Scientist: A tyrosine on one of the target's helices lies against several side chains of this minibinder. The target is a methyltransferase type 11 domain-containing protein from Leptospira.

Its sequence is: MPRLSAQANLLKLLLEPYLDSIGYEKEVGTALDAGAGPGVLTSFLMKKNPNLKWMACDISEDMVQYCKLVYPKVDWKVSDVRALDYPDNHFDFIFNSMVLIHIKEPEKALKEFYRVLKPGGKILIHCPNDKSFTGPQVLLDMVAKHATIHPADRFVMEKVPGIMESLGFQLKHRTDFIASNDGNDDKPMVDYPKIHLGMMTGWSMMSFMGHPEGMQDLYSKLQSEYMSNRVKFTIKLETHLYQK

The 76-residue starting binder is: MTKKEVKEILKEAIKKYGNSDLFSENEKKALKFLLKKIEKAPVNKNDEPILSEGGYYLLMYMMEKIKEAVKKSKKQ

How do they fit together?

Colleague: All the structures and binding changes here are computed, not measured in a lab. That tyrosine is the target's Y66, which meets binder A30 and F33 from helix 2, and L58, Y61 and M62 from helix 3. Nearby, binder K37 forms a salt bridge with target D62, while binder E64 hydrogen-bonds to the backbone of target R3, L4 and S5.

Scientist: What would you expect from E27D with Y56F?

Colleague: Expect weaker binding, likely. Binder E27, in helix 2, only grazes target V70, while Y56, in helix 3, rests on target M206 and F208. The mutations shorten an acid and remove a hydroxyl. Both are conservative, yet the mutant has no reliable pose, and the contacts don't explain why.

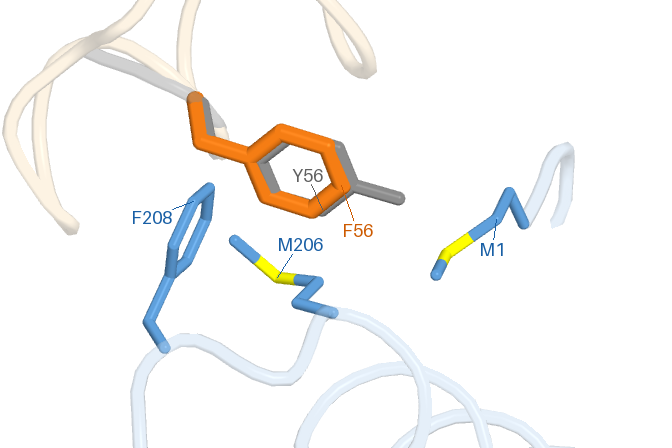
Y56F beside target M1, M206 and F208, with the old side chain gray, the new one orange and the target's residues blue. Here and below, any dashes link polar atoms that lie close in one sampled model; the discussion ignores those that don't recur across predictions.

Scientist: What do E27K and A30V do to the strength of the complex?

Colleague: They weaken it, in the prediction. Binder A30 sits against target Y66, where a branched valine may be too bulky, and E27K reverses a charge at the rim. With no dependable pose, I can't separate the two.

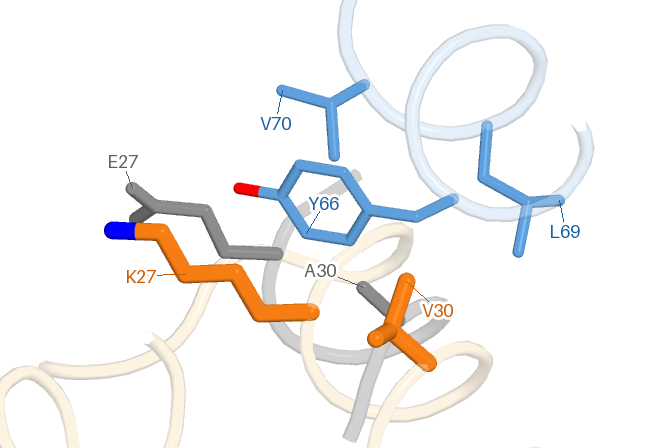
A30V and E27K near target Y66, L69 and V70.

Scientist: Does E27K with L51N give the target a stronger partner?

Colleague: No, a weaker one is predicted. Binder L51, in a loop, brushes target F208, and asparagine makes that spot polar. The mutant's placement is uncertain. Every E27 change so far has had a companion, so its own effect is unknown.

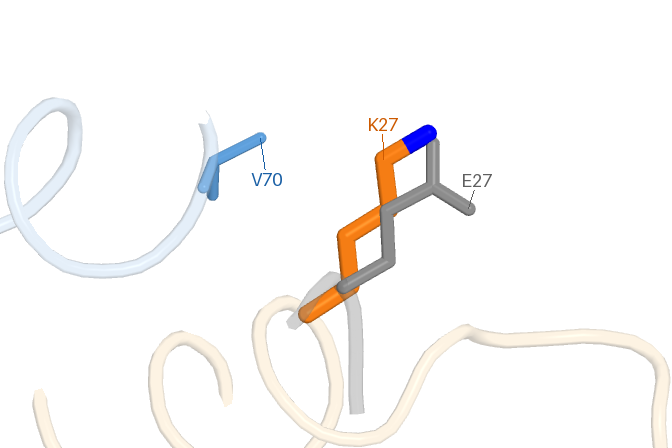
E27K next to target V70.

Scientist: What would you expect from Y57I and K74E?

Colleague: Expect stronger binding, probably. Both are in binder helix 3. Y57 leans on target L4, whereas isoleucine settles against target M63, perhaps a better match for a compact hydrophobic side chain. Position 74 has no lasting target contact either way, though its charge could matter. The mutant becomes the current lead, and we build on it.

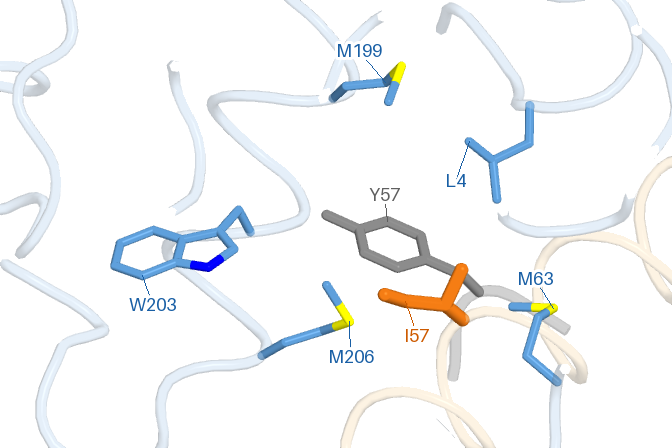
Y57I among target L4, M63, M199, W203 and M206.

Scientist: What do E53L and E64K do to the complex?

Colleague: They are predicted to weaken it. In helix 3, position 53 trades a faint touch on target W203 for packing on L4. But K64 loses the glutamate's hydrogen bonds to the backbone of target L4 and S5. Glutamate can accept bonds from backbone NH groups, and lysine's side chain cannot. The pose also shifts, pulling binder A30 off target Y66.

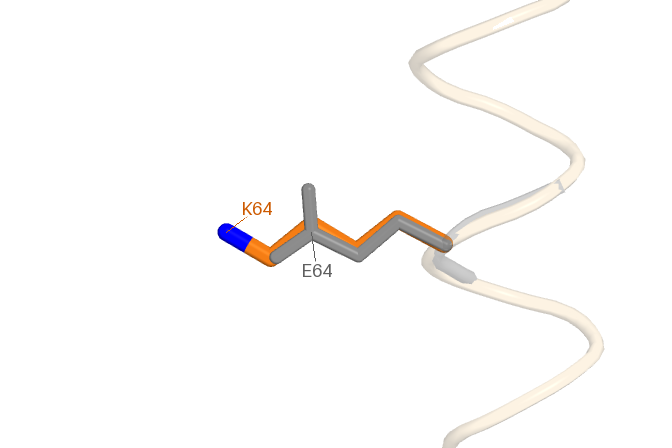
E64K, with the old binder laid onto the new pose and no target residue close enough to be drawn.

Scientist: Do K37R, G54E and Y56W make a stronger partner than the current lead?

Colleague: No, a far weaker one, as modelled. Arginine could in principle keep K37's salt bridge with target D62. However, binder G54, in helix 3, lies just off target S60 and M63, where glutamate adds bulk and a charge near D62. Tryptophan also enlarges the ring against target M206. Crowding is plausible, but no clear pose emerges to confirm it.

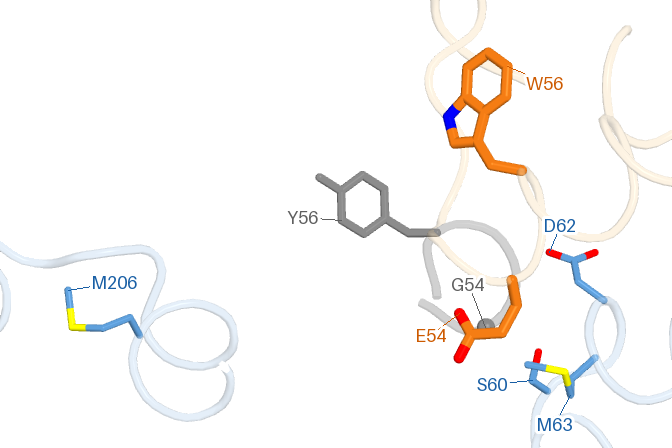
G54E and Y56W with target S60, D62, M63 and M206.

Scientist: What would you expect from A30P and L58M?

Colleague: Expect much weaker binding. Binder A30 and L58 both touch target Y66, and L58 also meets M63. Methionine keeps the hydrophobic character, while proline tends to disrupt a helix, so I suspect A30P. That is an inference, since the mutant cannot be placed with confidence.

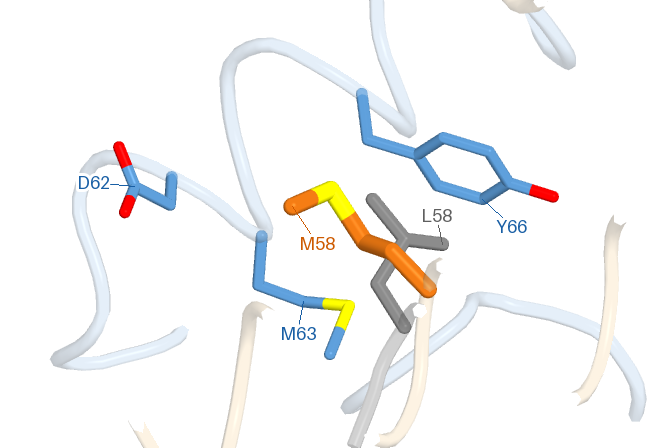
L58M beside target D62, M63 and Y66.

Scientist: What do N26A and S52A do to binding?

Colleague: They weaken it sharply in the model. Binder N26, in helix 2, lies against target L69 and V70, and loop residue S52 just reaches target D62. Alanine strips both of their polar groups, which could affect the binder's own shape as well as its contacts. No trustworthy pose remains.

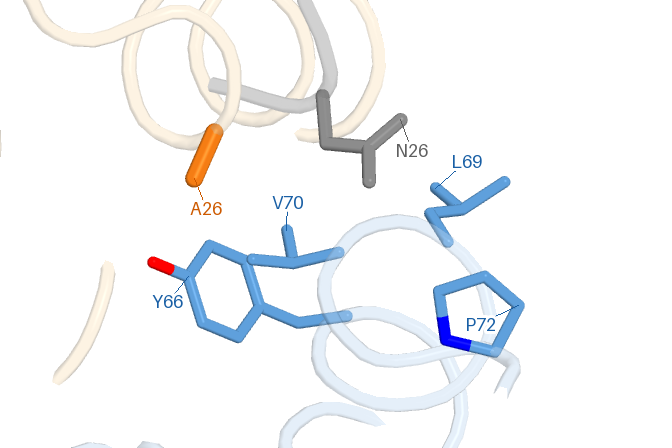
N26A near target Y66, L69, V70 and P72.

Scientist: Does F33L with I57Y give the target a stronger partner?

Colleague: No, a weaker one is expected. Binder F33 spans target Q65, Y66 and L69, and the smaller leucine no longer reaches Y66. The restored tyrosine at 57 leaves target M63 for L4. Either could be costly, and a new hydrogen bond from binder N26 to the backbone of target L69 doesn't make up for them.

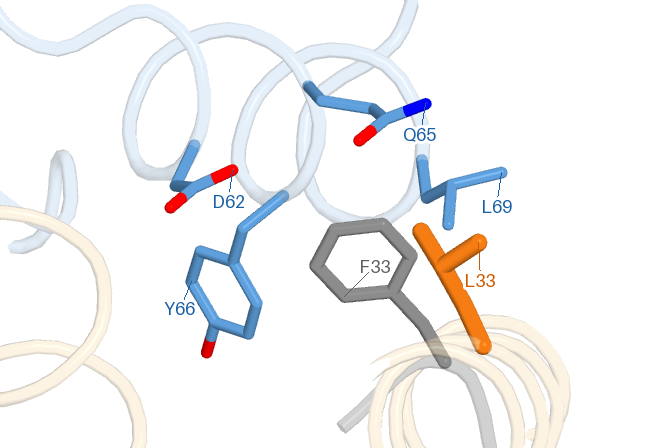
F33L against target D62, Q65, Y66 and L69.

Scientist: What would you expect from L58A and K67E?

Colleague: Expect stronger binding, likely. Alanine at 58 gives up target M63 but still touches Y66. Binder K67, in helix 3, has no stable contact, whereas glutamate forms a salt bridge with target R3. Binder L34 now meets Y66 too, and Y61 hydrogen-bonds to the backbone of target L4. The hydrogen bond to target S5 passes from binder E68 to E64. Charge pairing, closer seating or both may help, and this mutant is now the current lead.

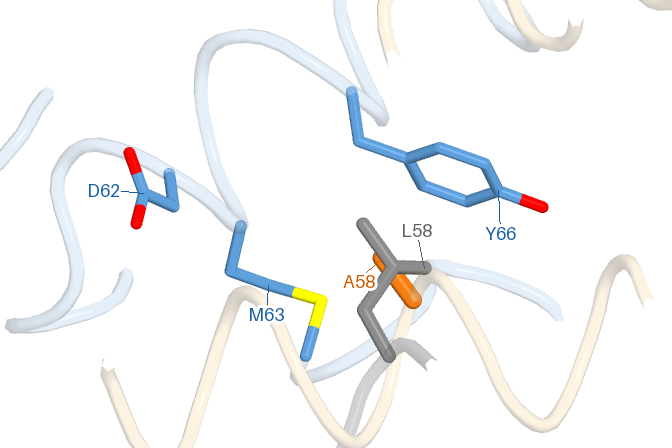
L58A with target D62, M63 and Y66.

Scientist: What do G54Y and Y56M do to the complex?

Colleague: The prediction is that they weaken it greatly. Binder G54 skims target S60, D62 and M63, and methionine replaces the Y56 ring that lies on target M1 and M206. No convincing pose is found. Like glutamate, tyrosine may be too large for position 54, although both mutants also change Y56.

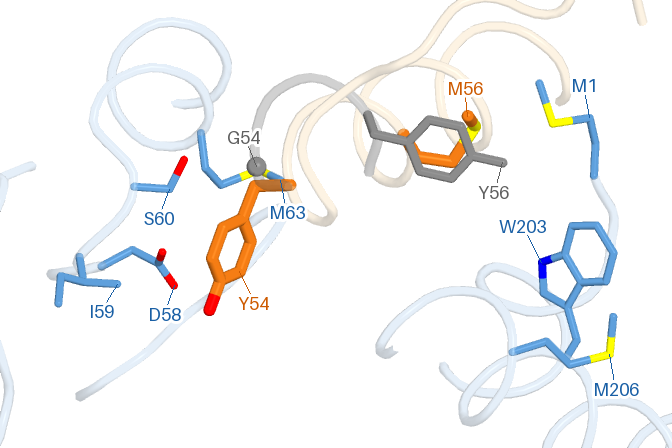
G54Y and Y56M near target M1, S60, M63, W203 and M206.

Scientist: Do G55A and M60Q make a stronger partner?

Colleague: Yes, a stronger one is predicted. Both are in binder helix 3. G55 hardly reaches target S60 and D62, while alanine's methyl group rests against D62. Alanine also suits a helix better than glycine. Position 60 turns polar and still only brushes target L4. The contacts point to G55A without isolating it, and both mutations join the current lead.

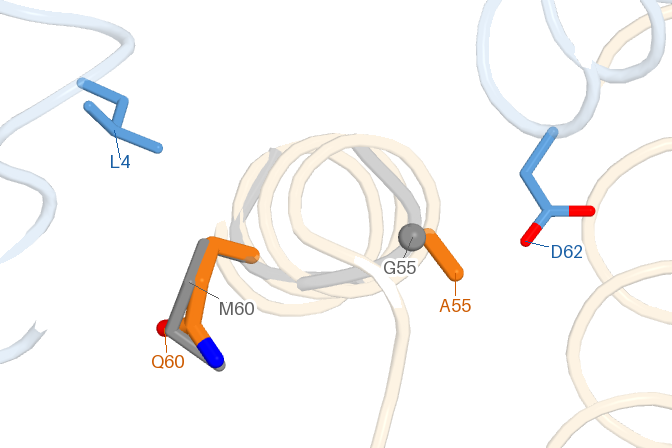
G55A and M60Q beside target L4 and D62.

Scientist: What would you expect from E53W and E64K?

Colleague: Expect far weaker binding, probably. Binder E53 has no persistent contact, and tryptophan gains only a light touch on target F208. Lysine at 64 gives up the hydrogen bonds to target R3, L4 and S5 and is left grazing S5. Both mutants carrying E64K lose this anchor, which suggests it matters, though both also change E53.

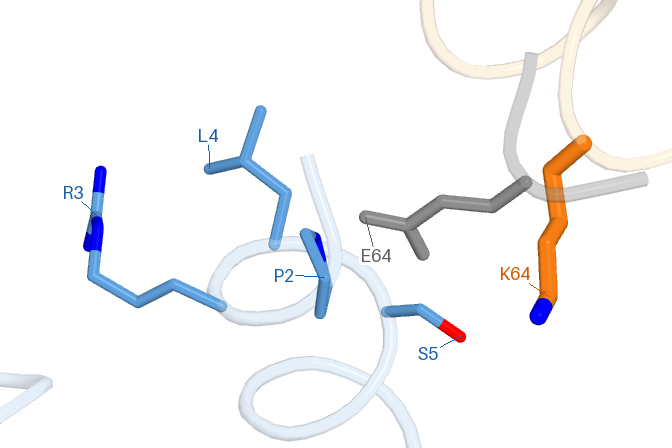
E64K next to target P2, R3, L4 and S5.

Scientist: What do A30N and F33M do to the strength of the complex?

Colleague: They weaken it greatly, as computed. The larger, polar N30 moves from target Y66 to L69, and M33 keeps only Q65 of the phenylalanine's partners. The binder shifts, and its E53 gains a salt bridge with target R3, but its N26 leaves target V70 and P72 and its Y61 leaves L4. Helix 2 seems to need its fit around Y66.

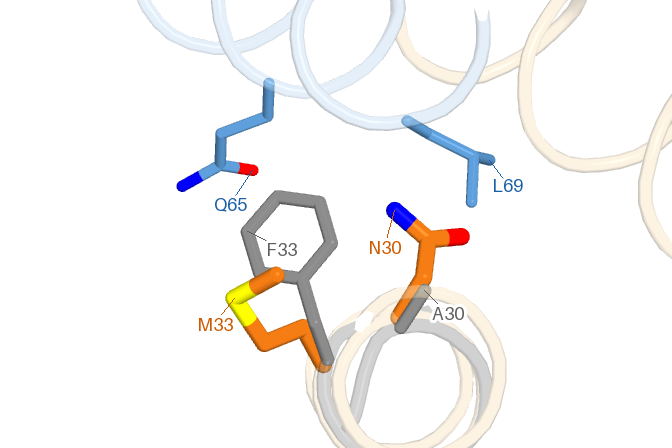
F33M and A30N with target Q65 and L69, the old binder laid onto the new pose.

Scientist: Do V6I, Y61L and E68D give the target a stronger partner?

Colleague: Yes, the prediction is a stronger one. Binder position 6, in helix 1, stays out of steady contact. Leucine at 61 keeps target L4 and P38, but loses V40 and the hydrogen bond to L4's backbone, and binder M62 comes off target Y66. In helix 3, aspartate at 68 forms a salt bridge with target R3 where glutamate had no lasting partner, and E64's backbone gains a hydrogen bond to R3. The firmer hold on that arginine may outweigh the losses. All three mutations are kept.

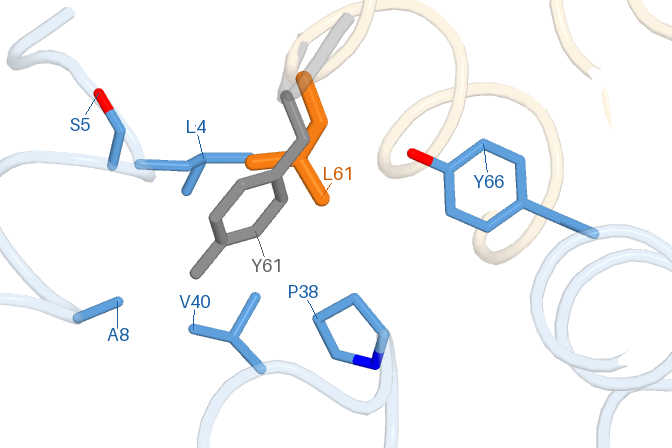
Y61L among target L4, S5, A8, P38, V40 and Y66.

Scientist: Which design is best overall?

Colleague: That last mutant, which is predicted to bind far better than the start. It carries V6I, G55A, Y57I, L58A, M60Q, Y61L, K67E, E68D and K74E, and its modelled interface is confident.

Its sequence is: MTKKEIKEILKEAIKKYGNSDLFSENEKKALKFLLKKIEKAPVNKNDEPILSEGAYIALQLMMEKIEDAVKKSEKQ

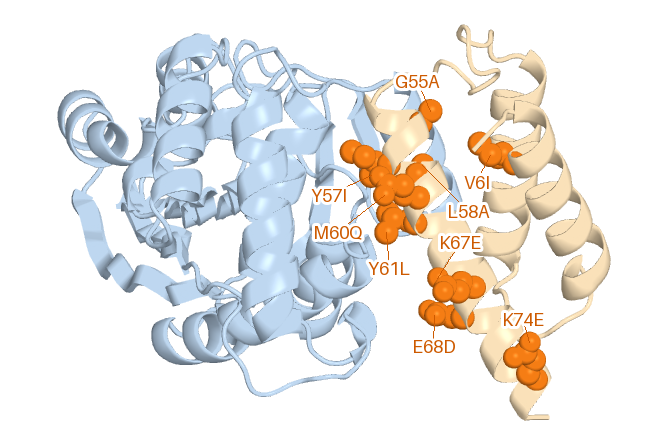
The whole final complex, with the target pale blue, the binder pale orange and the side chains that differ from the start as orange spheres.

Scientist: So what does this target want from a binder?

Colleague: The predictions favor acidic side chains at the target's N-terminus: binder E64 to hydrogen-bond with L4 and S5, and E67 and D68 to pair with R3. Around target Y66, they favor small residues at binder 30 and 58 and an aromatic ring at 33, with N26 alongside on target V70 and P72. Medium-sized hydrophobic residues, I57 and L61, cover target M63, P38 and L4. Target D62 takes a salt bridge from binder K37, a hydrogen bond from S52 and a close fit from A55.

The predictions argue against lysine at binder 64, large side chains at 54, anything bigger than alanine at 30, and giving up F33. Changes at E27 and Y56 also appear only in mutants predicted to bind less well. Because the mutations always come in groups, each preference is an inference about its position.